# Shaping a minibinder against Coxiella burnetii ribonuclease H

The surface covered by the binder is a patch of β-strands, with neighbouring loop and helix, on ribonuclease H from Coxiella burnetii. The binder, a 69-residue miniprotein, lays its first helix across this patch.

Target sequence: MAKQEQNIVYLYCDGACRGNPGPGGWGVLLRYNQHERQLHGGVANTTNNQMELTAAIEGLKSLKKPCQVVVTTDSQYLRRGITEWLPVWKRRGWRTSNKKPVKNQPLWETLEREVERHTIVWHWVKGHSGHAENEIADELANRGIDEVLKRGVQ

Starting binder: NNNSSGSKSKKELKEERKERKMFILEARYLLKAKRLKRAYKKTGDPELLKQLKEAKKSYKKELKKIKAQ

Every structure and outcome here comes from comparing computed models, and nothing is measured. Each candidate makes one change to the binder and is judged against the best design so far.

## Candidate 1: K34->I

Problem: True or false: with K34->I, the binder is predicted to hold the target less well than the starting design does?

Solution: False; predicted binding improves, and the change is kept. On the binder's first helix, K34 rests against target T119 and hydrogen-bonds to the backbone of target I120. Isoleucine gives up that bond but stays against T119. A compact, branched, nonpolar side chain probably fits this strand surface better than a flexible, charged one.

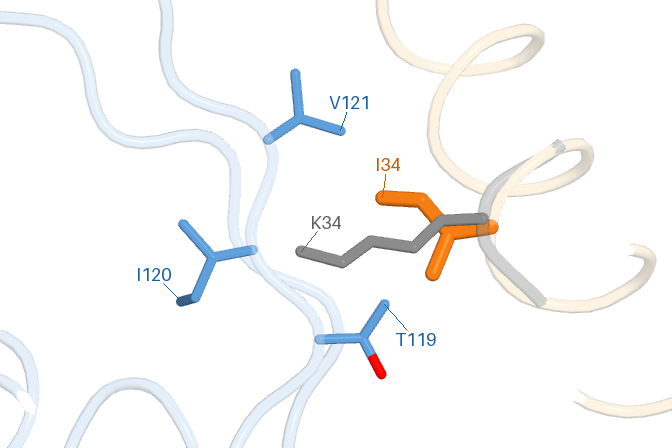
K34->I near target T119, I120 and V121, with the old side chain gray, the new one orange and target residues blue. Throughout, dashed lines are the polar contacts of just the one model drawn; the text goes by what most predictions agree on, which may be fewer bonds.

## Candidate 2: F23->Q

Problem: Does F23->Q help or harm predicted binding?

Solution: It harms it, so F23 stays. The binder's phenylalanine lies against Y10, V70 and H123 on the target's strands, whereas glutamine retains only H123. A polar amide seems a poor substitute for a broad ring on this aromatic and nonpolar patch.

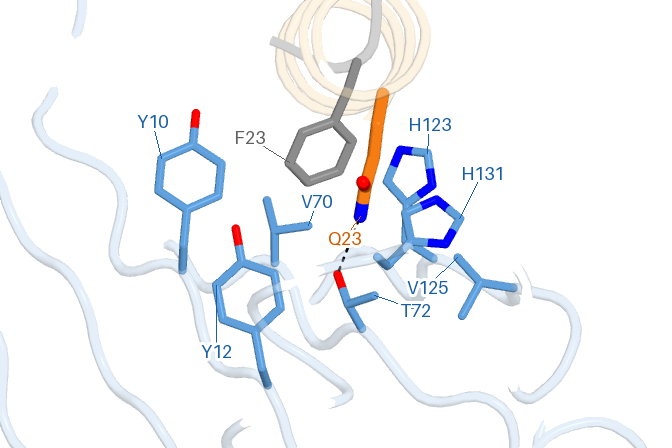
F23->Q with target residues including Y10, V70 and H123.

## Candidate 3: R38->A

Problem: Does R38->A damage binding in the model?

Solution: It doesn't; modelled binding holds about steady, and with no gain the change is dropped. Binder R38, further along the first helix, hydrogen-bonds to target T119, while alanine makes no lasting contact. The bond apparently adds little, perhaps because water can satisfy the same polar groups.

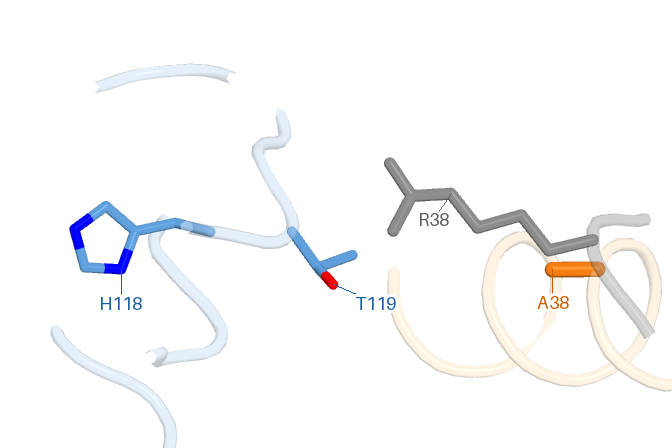
R38->A beside target H118 and T119.

## Candidate 4: L30->W

Problem: Which bin does L30->W fall in: predicted stronger, weaker or unchanged?

Solution: Predicted weaker, so L30 stays. Both leucine and tryptophan sit against the target's strand residue V121, so the contacts alone don't explain the loss. The larger ring finds no new partner and may be awkward to accommodate.

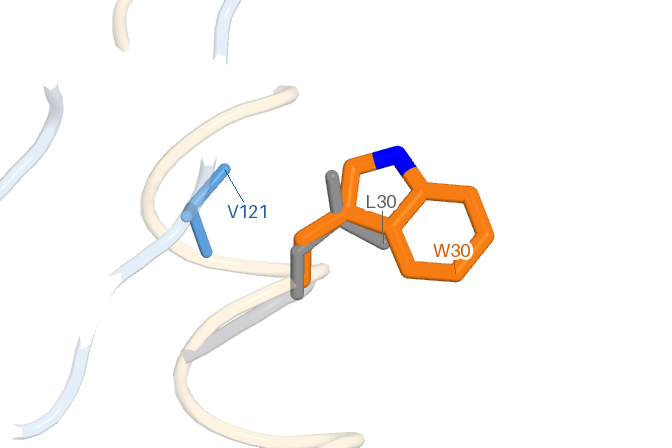
L30->W next to target V121.

## Candidate 5: L31->Y

Problem: Which tag suits the predicted binding of L31->Y: better, worse or tie?

Solution: Worse, by a wide margin, and L31 is retained. This binder leucine nestles among target I8, Q68, T119 and V121, at the heart of the interface. With tyrosine, the model cannot place the binder reliably. A long, rigid ring with a polar tip probably does not fit the space that leucine fills.

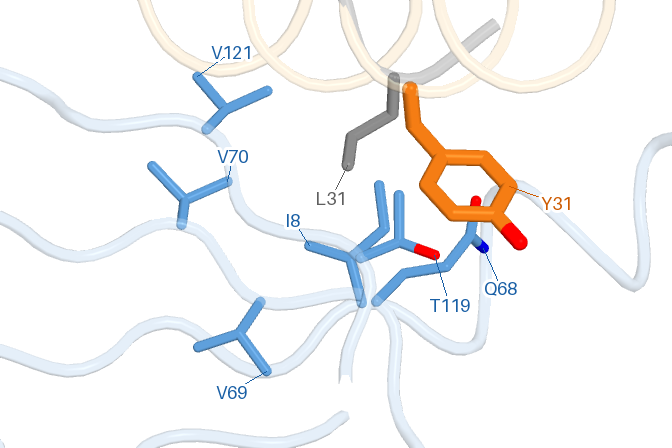
L31->Y, with the variant laid onto the earlier design's pose, among target residues including I8, Q68, T119 and V121.

## Candidate 6: R28->M

Problem: True or false: R28->M leaves the binder with weaker predicted binding than the best design so far?

Solution: False; it is predicted to bind about as well, and the change is not adopted. Binder R28 only grazes target E5 and I8, near the start of the target chain. Methionine settles against E5, but trading the positive charge for this contact brings no clear advantage.

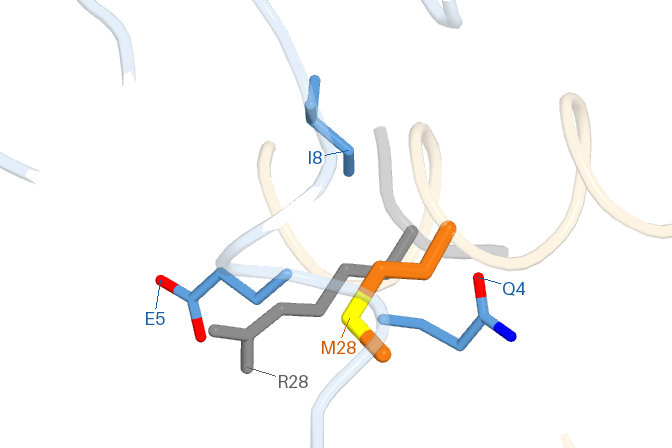
R28->M near target Q4, E5 and I8.

## Candidate 7: A27->E

Problem: Is A27->E expected to help binding or harm it?

Solution: It is expected to harm it, and is set aside. Binder A27 lightly brushes target Y10 and V70. With glutamate the binder adopts a different pose, in which the new side chain just skims Y10 and H123. A charged group is costly to bury against a largely nonpolar surface, which may explain the shift.

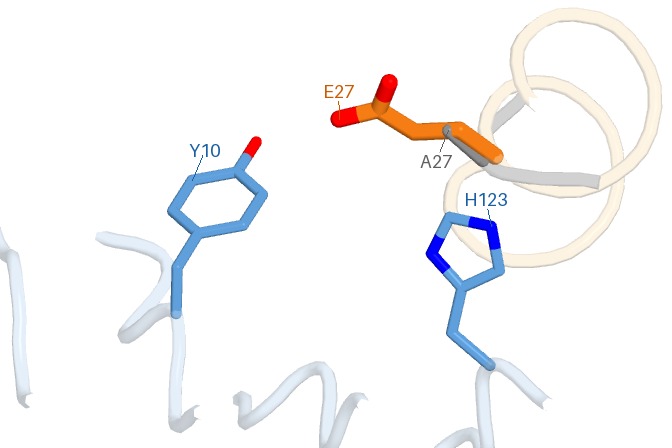
A27->E near target Y10 and H123, with the old binder laid onto the new pose.

## Candidate 8: A27->V

Problem: Does predicted binding suffer with A27->V?

Solution: It doesn't; predicted binding improves, and V27 joins I34 in the best design so far. Where alanine hardly reaches target Y10 and V70, valine sits firmly against V70, plausibly filling a small gap without introducing charge. The gain comes despite losses elsewhere: binder F23 parts from Y10 and V70, and binder R38 loses its hydrogen bond to T119.

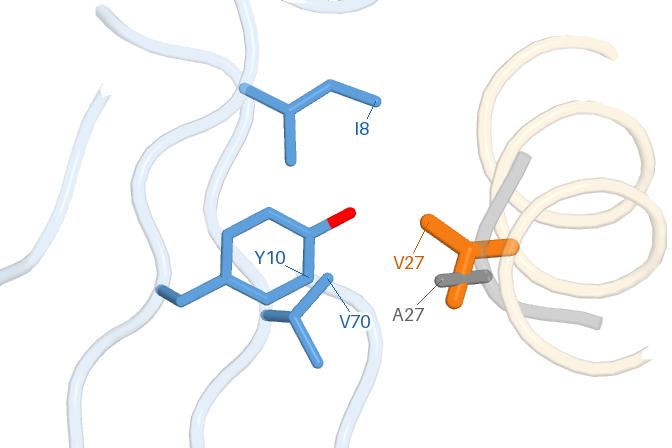
A27->V among target I8, Y10 and V70.

## Candidate 9: I34->F

Problem: Does the model sort I34->F as a stronger binder, a weaker binder or no change?

Solution: A much weaker binder in the model, so I34 stays. Isoleucine lies against target T119, but the phenylalanine variant has no dependable placement on the target. Nonpolar character alone seems insufficient here, and the wide, stiff ring may crowd the strand.

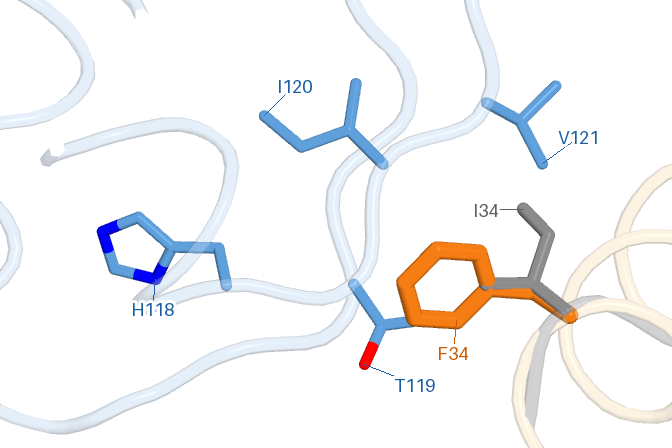
I34->F, with the variant laid onto the earlier design's pose, beside target H118, T119, I120 and V121.

## Candidate 10: L30->A

Problem: Better, worse or tie: how does L30->A compare in predicted binding?

Solution: Worse, and the change is discarded. Alanine still touches target V121, as leucine does, though it presumably covers less of it. Since tryptophan also loses ground, binder position 30 appears to prefer a medium-sized nonpolar side chain.

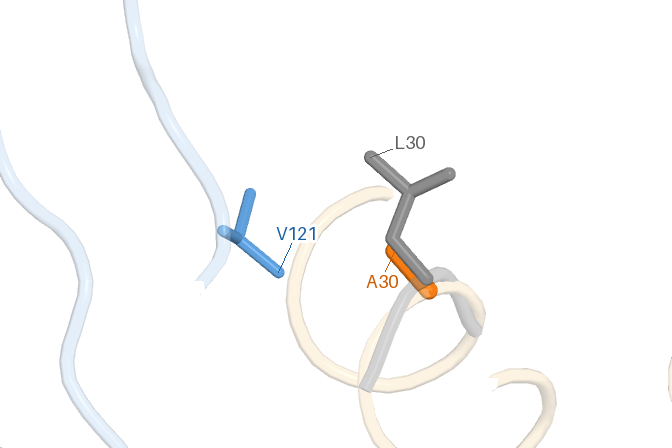
L30->A next to target V121.

## Candidate 11: F23->A

Problem: True or false: with F23->A, modelled binding falls below that of the best design so far?

Solution: True, it falls far below, and F23 remains. By now the binder's ring leans only on target H123, yet cutting it back to alanine leaves the model unsure where the binder sits. Together with the glutamine result, this suggests that the ring matters more than its limited contact implies.

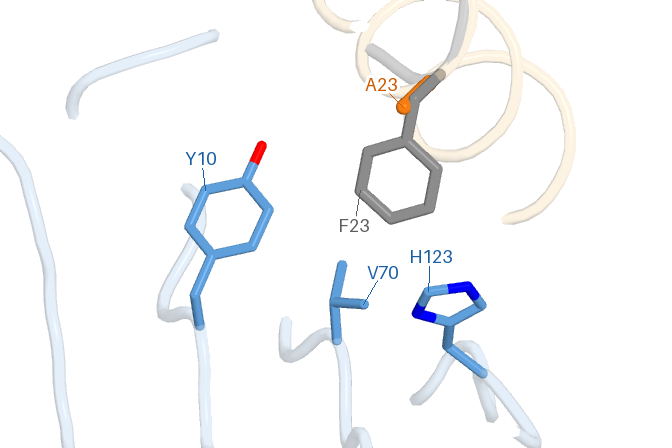
F23->A, with the variant laid onto the earlier design's pose, near target Y10, V70 and H123.

## Candidate 12: I34->A

Problem: Plainly put, does I34->A help or harm the computed binding?

Solution: It harms it severely, so I34 is retained. Isoleucine covers target T119, while alanine yields no trustworthy bound arrangement. Binder position 34 seems to need enough side chain to reach the strand, as lysine and isoleucine have, without the bulk of a phenylalanine ring.

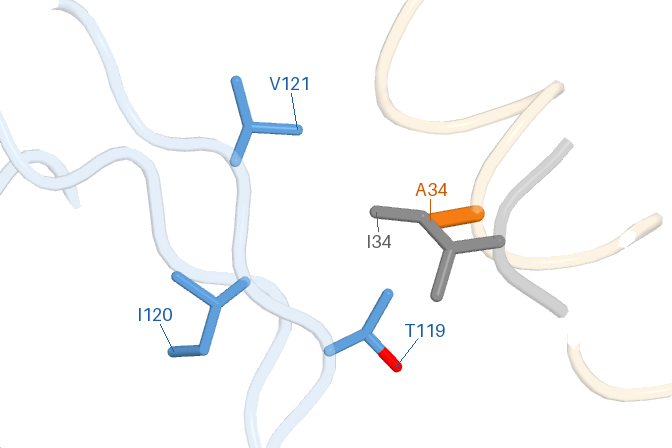
I34->A beside target T119, I120 and V121.

## Candidate 13: I24->M

Problem: Is I24->M predicted to damage binding?

Solution: No; predicted binding improves, and M24 is carried forward with V27 and I34. From the binder's first helix, isoleucine makes only glancing contact with target E5. Methionine lies against both E5 and Y10. Its longer, unbranched chain probably reaches surface that isoleucine cannot, and its sulfur-containing end is a good partner for an aromatic ring.

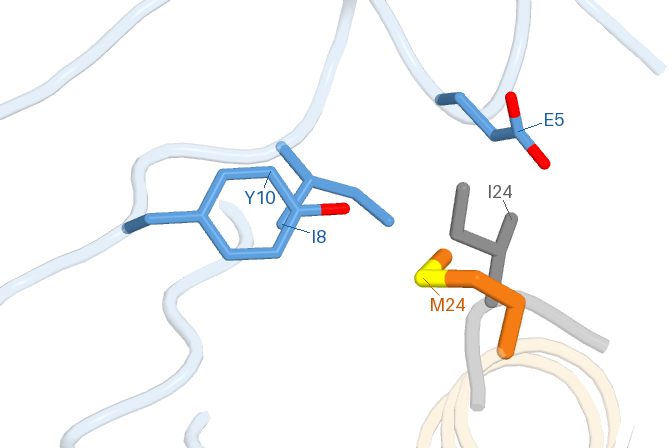
I24->M near target E5, I8 and Y10.

## Candidate 14: R28->L

Problem: Where does R28->L belong in the predictions: stronger binder, weaker binder or no change?

Solution: Among the predicted stronger binders, and L28 is kept. In the best design so far, binder R28 now forms a salt bridge with target E5. Leucine gives this up and rests against target Q4 instead. An exposed salt bridge can be worth less than a snug contact. Methionine only ties here, so leucine's shape may matter, although that comparison predates V27 and M24.

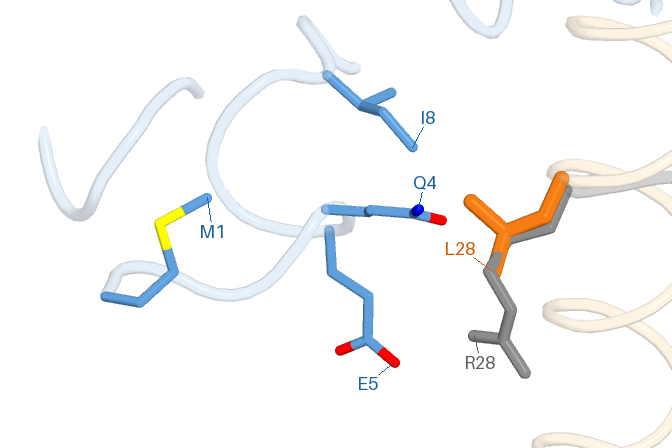
R28->L near target M1, Q4, E5 and I8.

## Candidate 15: E15->R

Problem: In predicted binding, is the E15->R variant better, worse or a tie?

Solution: A tie, so E15 stays. This position lies early in the binder's first helix, and neither glutamate nor arginine keeps up any contact with the target. The charge reversal is probably too far from the interface to matter.

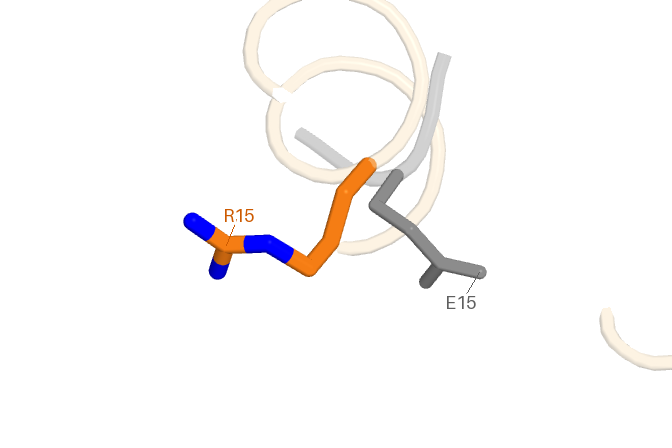
E15->R, with no target residue close enough to be drawn.

## Candidate 16: S9->T

Problem: True or false: S9->T lowers predicted binding relative to the best design so far?

Solution: False; predicted binding is about the same, and S9 stays. Position 9 sits in a binder loop ahead of the first helix, where neither serine nor threonine engages the target steadily. The extra methyl group apparently has nothing to act on.

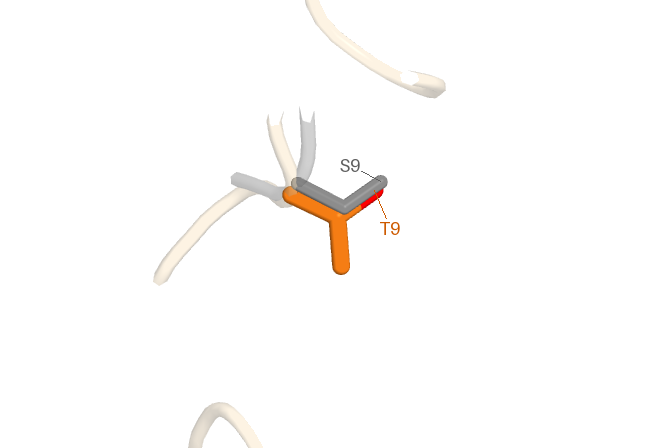
S9->T, with no target residue close enough to be drawn.

## The resulting design

The best design overall is candidate 14, which carries I24->M, A27->V, R28->L and K34->I. Its predicted binding is far better than that of the starting design, and its interface is modelled with confidence.

Final binder: NNNSSGSKSKKELKEERKERKMFMLEVLYLLKAIRLKRAYKKTGDPELLKQLKEAKKSYKKELKKIKAQ

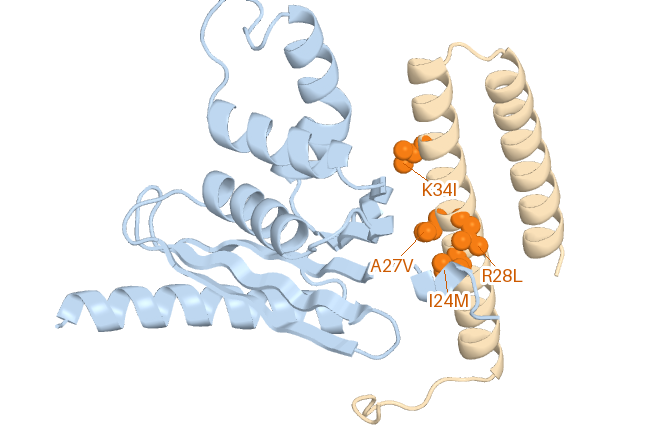
The whole final complex, with the target pale blue, the binder pale orange and the side chains that differ from the start shown as orange spheres.

## What this target wants from a binder

The predictions favor a helix with a closely fitted nonpolar face laid across the target's strands. At the centre, binder L31 sits among target I8, Q68, T119 and V121. Around it, they favor an aromatic ring at binder position 23 against H123, a small branched side chain at 27 against V70, leucine at 30 against V121 and isoleucine at 34 against T119. Methionine at 24 and leucine at 28 extend this face to target E5 and Q4.

Polar contacts line the rim. In the final model, binder R35 hydrogen-bonds to target Q68, while binder R38 forms a salt bridge with E116 and hydrogen-bonds to the backbone of V115 and H118. Their worth is uncertain, since R35 is never varied and R38 appears dispensable in an earlier design with different contacts.

The predictions argue against large rings at binder positions 30, 31 and 34, against trimming 23, 30 or 34 to alanine, and against glutamine at 23 or glutamate at 27. The changes tried away from the interface make little difference. What the models reward is nonpolar side chains of the right size and shape, even at the cost of a hydrogen bond or salt bridge.